# Substitutions in a minibinder against a DUF3783 protein

The target is a DUF3783 domain-containing protein from Spirochaetales.

Target sequence: MNNPVIVMHGFTHEQMISIMRAAKAAAKEAGVDPLSIAFSSSTPTNMEWKLKDLIAEVREEHEYMKKNPPNGGRVV

Starting binder sequence: MSVSEKARELGKEIKNHIEFIQEYQPSFDFSDFPRDAIEKLAKVDGDIEERISLLKQAIEGLEVLLKATGMIRTRDLLERAKKLLEEVEEELSQ

In silico complex, binder last:
Amino acid sequence: MNNPVIVMHGFTHEQMISIMRAAKAAAKEAGVDPLSIAFSSSTPTNMEWKLKDLIAEVREEHEYMKKNPPNGGRVV
Amino acid sequence: MSVSEKARELGKEIKNHIEFIQEYQPSFDFSDFPRDAIEKLAKVDGDIEERISLLKQAIEGLEVLLKATGMIRTRDLLERAKKLLEEVEEELSQ
């Protein structure tokens, strides 16, 4: 299983938000689950990594967030 | 860059990070995140005690967020907030 990864570098915050929306919409039209896409932006930390390590980390973060939702099950 | 400017920039970056997560994971629950404190931190000016209070709230929020997200960006923001709090507290003690 290999979730698609999108890493953004050089965009403003508002541009990143717009691009994520567009990518999710395009993915849905192409038959890709928009929630399966692992998104990230560059940080000072990850700019130092080899590409393969960055991809692996972004996929790991995505899977972690799926398994550990905050306040999961706390409903009013 | 002054401590006050660092605090405002940190607040803006935390706010942007929350918005990124909301777009990335729309079901993510932010009900316990101190949004009001982050908005104030992004606009804080000269009051040193207010800066300390807002930074402490941001740190508490970021610690919870880091446990929930595991994201590198969250960890980087948390470390920056802790370092800045130390700087501000040292200013107060002088």

All structures and outcomes here are computed rather than measured, so real binding may differ.

## Tyr24 to Lys

Changing the binder's Tyr24 to Lys is predicted to enhance affinity. Tyrosine rests against target Ala38, Phe39 and His62, hydrogen bonding to the histidine. Lysine instead bonds to the Phe39 backbone and lies along target Met65, perhaps because a slender, flexible chain fits this site better. This mutant becomes the baseline for further substitutions.

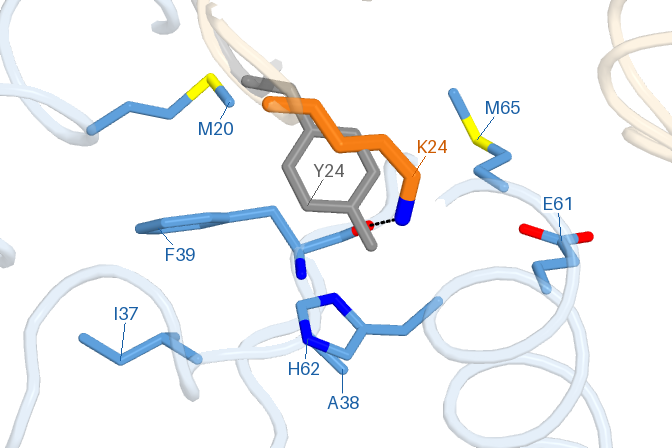
Tyr24 to Lys, with the old side chain gray, the new one orange, and target residues including Phe39, His62 and Met65 blue. Throughout, dashed lines are the polar contacts of just the one model drawn; the text goes by what most predictions agree on, which may be fewer bonds.

## Glu19 to Ala and Lys67 to Arg

Glu19 to Ala with Lys67 to Arg makes for a worse predicted binder. Alanine cannot keep glutamate's hydrogen bond to target His13, whereas binder position 67 retains its backbone bond to target Tyr64. The missing bond is the likelier cause, though neither substitution is tested alone. The baseline stands.

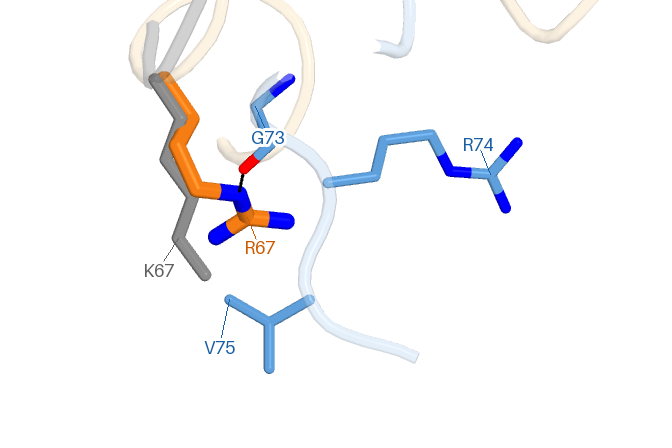
Lys67 to Arg, with target Gly73, Arg74 and Val75.

## Asn16 to His, Gln25 to Tyr and Lys67 to Leu

For Asn16 to His, Gln25 to Tyr and Lys67 to Leu, the prediction is a large loss of affinity. Binder position 16 still meets target His13, and the tyrosine settles against target Met65. However, position 67 loses its bond to target Tyr64, and binder Lys24 and Met71 leave Met65, possibly displaced by the new ring. None is kept.

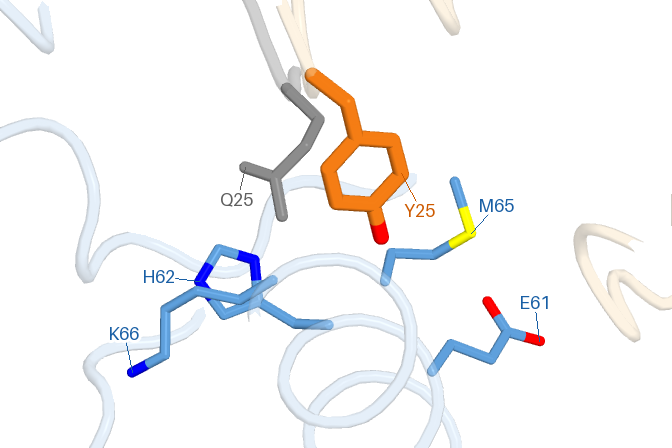
Gln25 to Tyr, with target His62, Met65 and Lys66.

## Ile21 to Tyr, Pro34 to Glu and Ala68 to Ser

With Ile21 to Tyr, Pro34 to Glu and Ala68 to Ser, modelled binding weakens sharply. The tyrosine engages target Met65 while binder Phe28 lets go of it, the serine reaches target Pro70, and the glutamate finds no lasting partner. These exchanges do not readily explain so large a loss. The baseline remains.

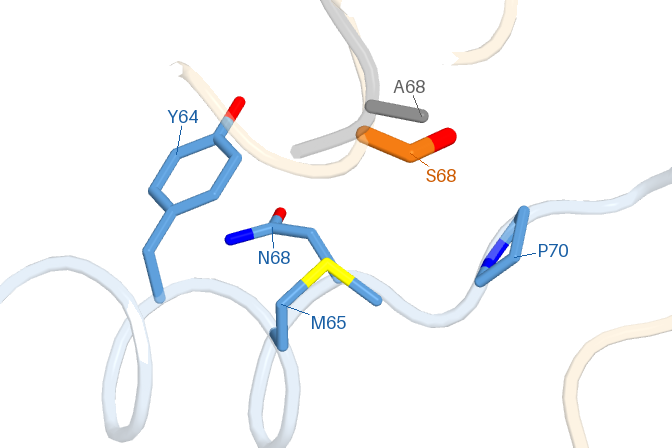
Ala68 to Ser, with target Tyr64, Met65, Asn68 and Pro70.

## Asp32 to Gly

Asp32 to Gly is expected to leave the binder about as able to bind. Aspartate's contact with Gly72, in a target loop, disappears, suggesting that it contributes little. The baseline keeps aspartate.

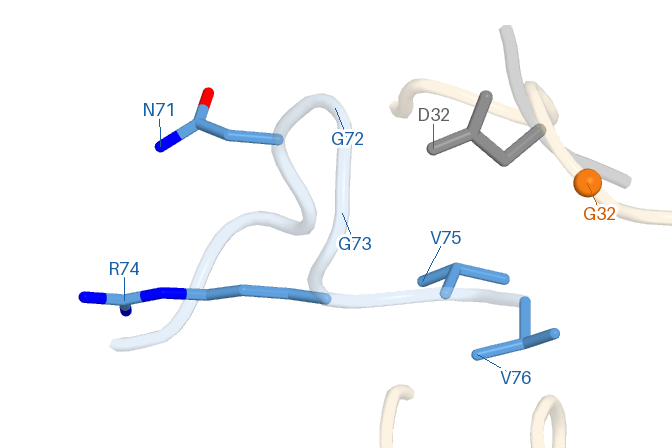
Asp32 to Gly, with target Asn71 through Val76.

## Glu19 to Asp, Glu23 to Arg and Gly70 to Ala

Together, Glu19 to Asp, Glu23 to Arg and Gly70 to Ala are predicted to reduce affinity greatly. Binder Glu23 forms salt bridges with target Arg21 and Lys24; arginine forfeits them and puts a positive charge beside Arg21. This reversal is the probable cause, since the aspartate still bonds to target His13 and the alanine gains contact with target Tyr64. The mutant is dropped.

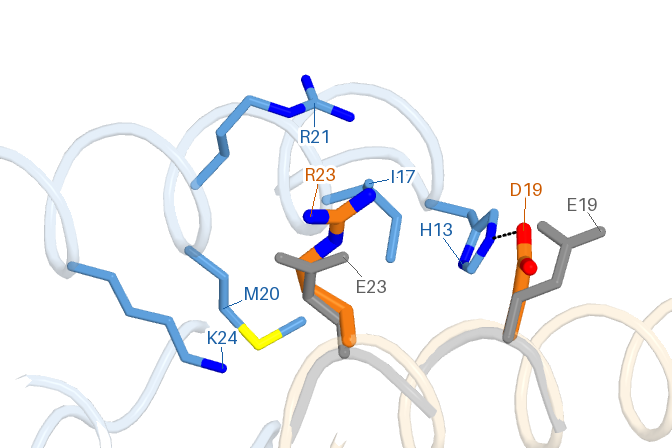
Glu23 to Arg and Glu19 to Asp, with target His13, Arg21 and Lys24.

## Lys24 to Arg, Pro26 to Glu and Pro34 to Tyr

Combining Lys24 to Arg, Pro26 to Glu and Pro34 to Tyr makes for a far worse predicted binder. Arginine lies against target Met20 and Phe39 but lacks lysine's bond to the Phe39 backbone. Glutamate gives up proline's nonpolar contact with target Leu35, and tyrosine finds no stable partner. Removing loop prolines may also loosen the binder. The baseline is unchanged.

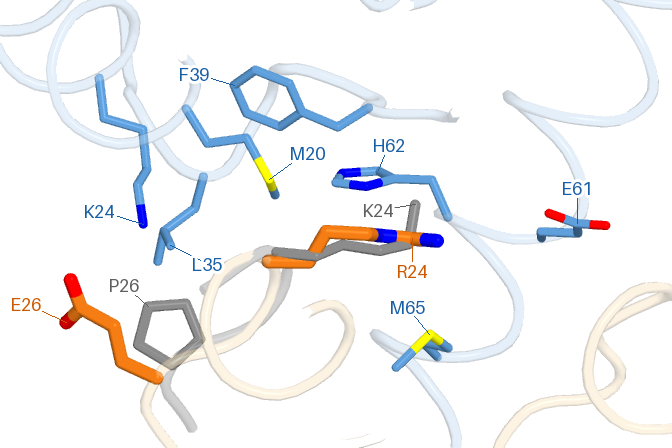
Lys24 to Arg and Pro26 to Glu, with target Met20, Leu35 and Phe39.

## Phe20 to Trp and Ala68 to Leu

For Phe20 to Trp with Ala68 to Leu, the computed outcome is a large loss of affinity. Tryptophan keeps phenylalanine's target neighbors, Met16, Met20, Phe39 and Ser40, and adds Met8, while leucine reaches target Pro70. Binder Glu23, however, no longer nestles against target Lys24. Extra bulk may disturb the fit, and neither substitution is retained.

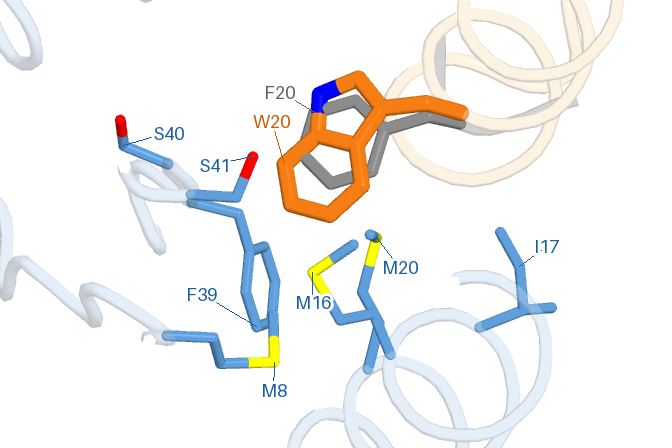
Phe20 to Trp, with target Met8, Met16, Met20 and Phe39.

## Gly70 to Arg, Ile72 to Val and Arg73 to Ala

With Gly70 to Arg, Ile72 to Val and Arg73 to Ala, predicted binding improves. The new arginine lies against target Tyr64, which glycine only grazes. Valine preserves contact with target Thr45, Trp49 and Glu57, and its backbone bonds to target Glu61. These gains apparently outweigh reduced contact with target Thr43, though no single substitution can be credited. All three enter the baseline.

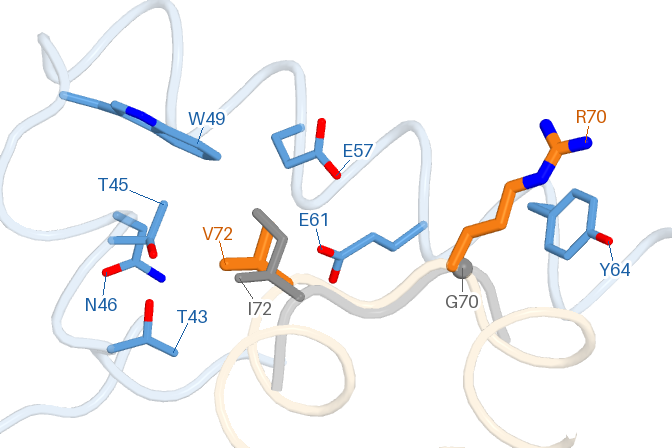
Ile72 to Val and Gly70 to Arg, with target Trp49, Glu61 and Tyr64.

## Phe33 to Glu

Phe33 to Glu is expected to leave binding essentially as it is. Neither side chain at this binder loop position engages the target consistently, which fits the outcome. Phenylalanine stays.

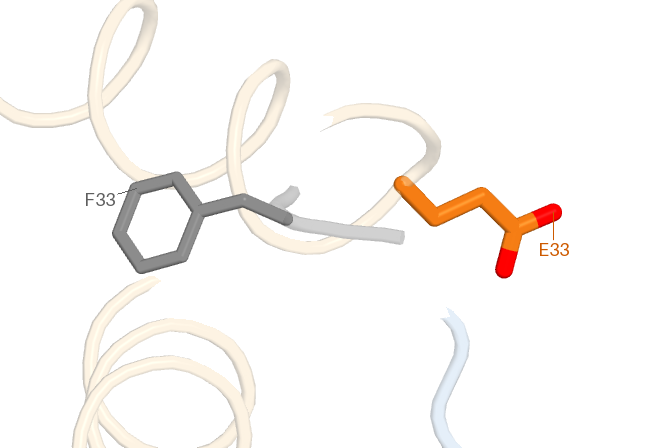
Phe33 to Glu, with the old binder laid onto the new pose and no target residue close enough to draw.

## Glu9 to Ala and Asp29 to Gln

Glu9 to Ala with Asp29 to Gln is predicted to enhance affinity. Position 9, in the binder's first helix, has no regular target partner before or after, and glutamine largely withdraws from aspartate's contacts with target Pro70 and Asn71. The benefit may be indirect: binder Phe30 now meets Pro70, and binder Gln25 moves its hydrogen bond from the backbone of target Met65 to that of His62. Both substitutions join the baseline.

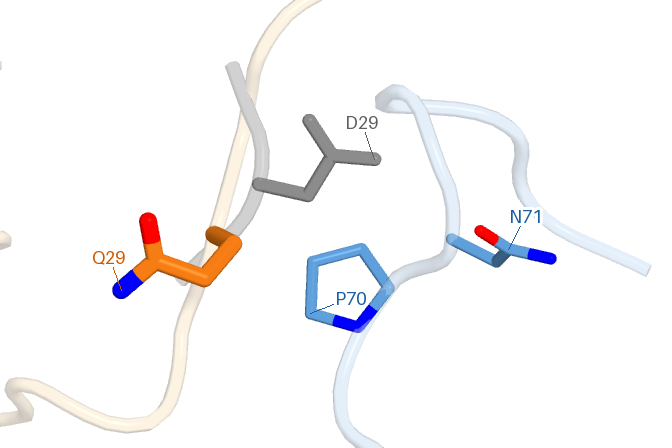
Asp29 to Gln, with target Pro70 and Asn71.

## Phe28 to Met, Gln29 to Asn and Met71 to Val

Phe28 to Met, Gln29 to Asn and Met71 to Val make for a worse modelled binder. Asparagine reaches target Asn71, but binder positions 28 and 30 release target Pro70, and the short valine misses target Met65. Thinner nonpolar packing plausibly explains the decline. The baseline stands.

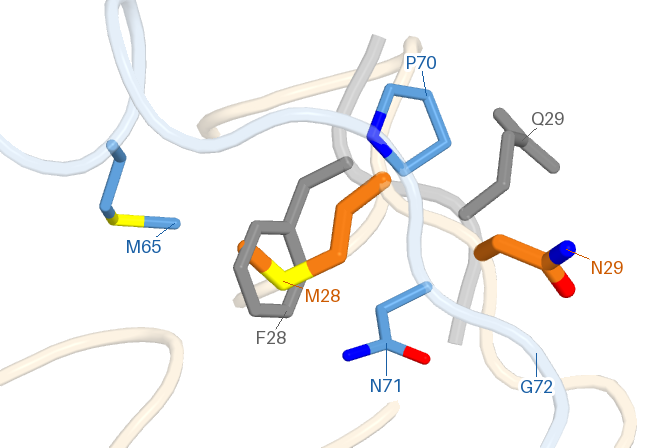
Gln29 to Asn and Phe28 to Met, with target Met65, Pro70 and Asn71.

## Phe30 to Leu and Thr69 to Met

For Phe30 to Leu with Thr69 to Met, the prediction is a steep loss of affinity. Leucine loses the ring's contact with target Pro70, while methionine, like threonine, touches target Met65. Either the lost contact or crowding at binder position 69 could be responsible. Neither is adopted.

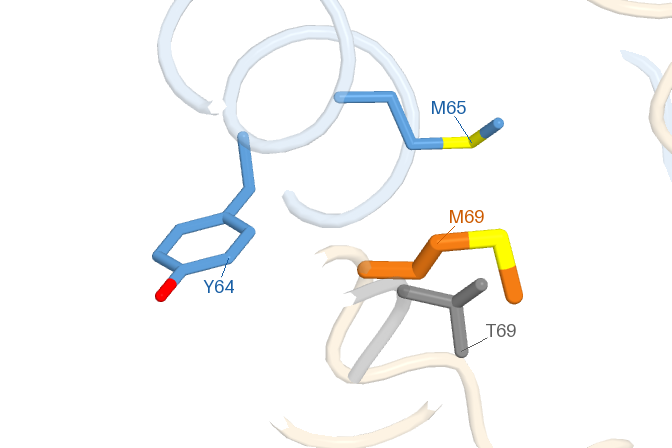
Thr69 to Met, with target Tyr64 and Met65.

## Lys24 to Arg

With Lys24 to Arg alone, predicted binding weakens. Arginine keeps the bond to the target's Phe39 backbone and adds a salt bridge to target Glu61, but leaves target Met65. Binder Asp76 also loses its bond to target Thr43. Arginine's broad, flat end, like tyrosine's ring, may fit less well than lysine, which stays.

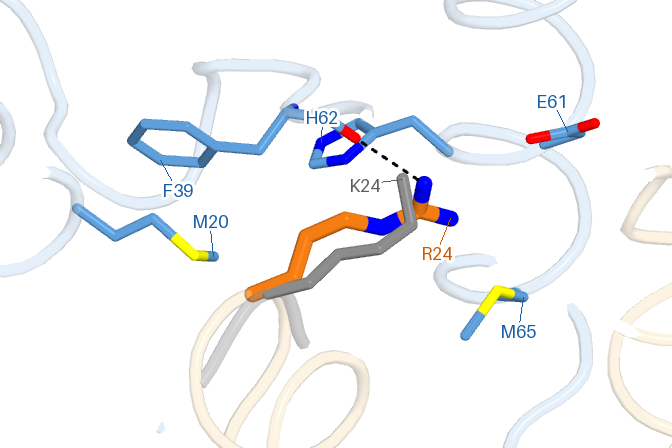
Lys24 to Arg, with target Phe39, Glu61 and Met65.

## Glu19 to Asp and Phe28 to Ala

Glu19 to Asp with Phe28 to Ala is expected to leave affinity about the same. Aspartate preserves the hydrogen bond to target His13. Alanine loses target Met65 but still touches Pro70, and a new bond between the backbones of binder Gln29 and target Pro70 may compensate. The baseline is retained.

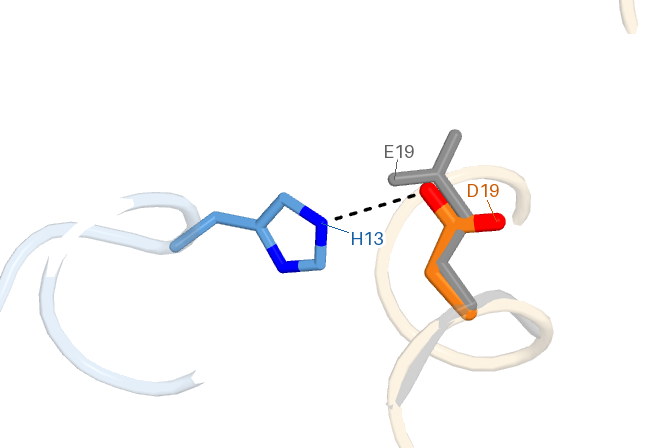
Glu19 to Asp, with target His13.

## Met71 to Lys

Met71 to Lys is predicted to reduce affinity. Lysine keeps methionine's contacts with target Glu61 and Met65 and forms a salt bridge with Glu61. Yet binder Lys24 loses its hold on target Phe39 and Met65, and binder Gln25 its bond to target His62. The added positive charge may push binder Lys24 aside. Methionine stays.

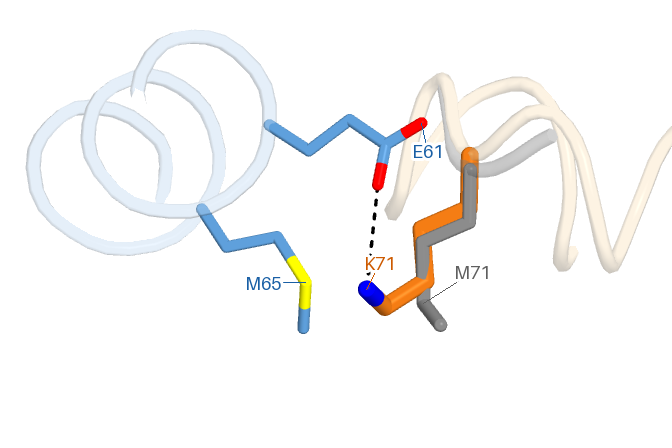
Met71 to Lys, with target Glu61 and Met65.

## The resulting design and what the target favors

The best design carries Glu9 to Ala, Tyr24 to Lys, Asp29 to Gln, Gly70 to Arg, Ile72 to Val and Arg73 to Ala. It is predicted to bind far better than the starting binder, with a confidently modelled interface.

Final sequence: MSVSEKARALGKEIKNHIEFIQEKQPSFQFSDFPRDAIEKLAKVDGDIEERISLLKQAIEGLEVLLKATRMVATRDLLERAKKLLEEVEEELSQ

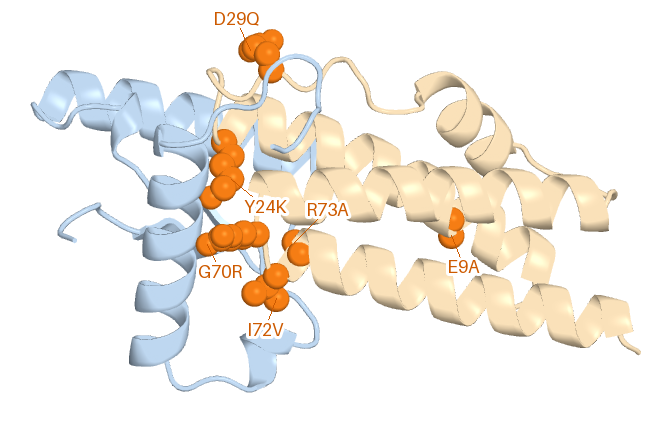
The final complex, with the target pale blue, the binder pale orange and the substituted side chains as orange spheres.

On the binder's first helix, the predictions favor a hydrogen bonding side chain at position 19 for target His13, phenylalanine at 20 among the target's methionines, and glutamate at 23 facing target Arg21 and Lys24. Lysine at binder position 24 has the most direct support, outperforming both tyrosine and arginine.

Elsewhere, they favor nonpolar contacts from binder Pro26, Phe30, Met71 and Val72 to target Leu35, Pro70, Met65 and Trp49, respectively, with binder Arg70 against target Tyr64. Except for Met71, these preferences are inferred from combined substitutions.

The predictions disfavor mutants that reverse the charge at binder position 23, enlarge positions 20 and 68 together, or gain a salt bridge to target Glu61 at the expense of the contacts made by the binder's Lys24.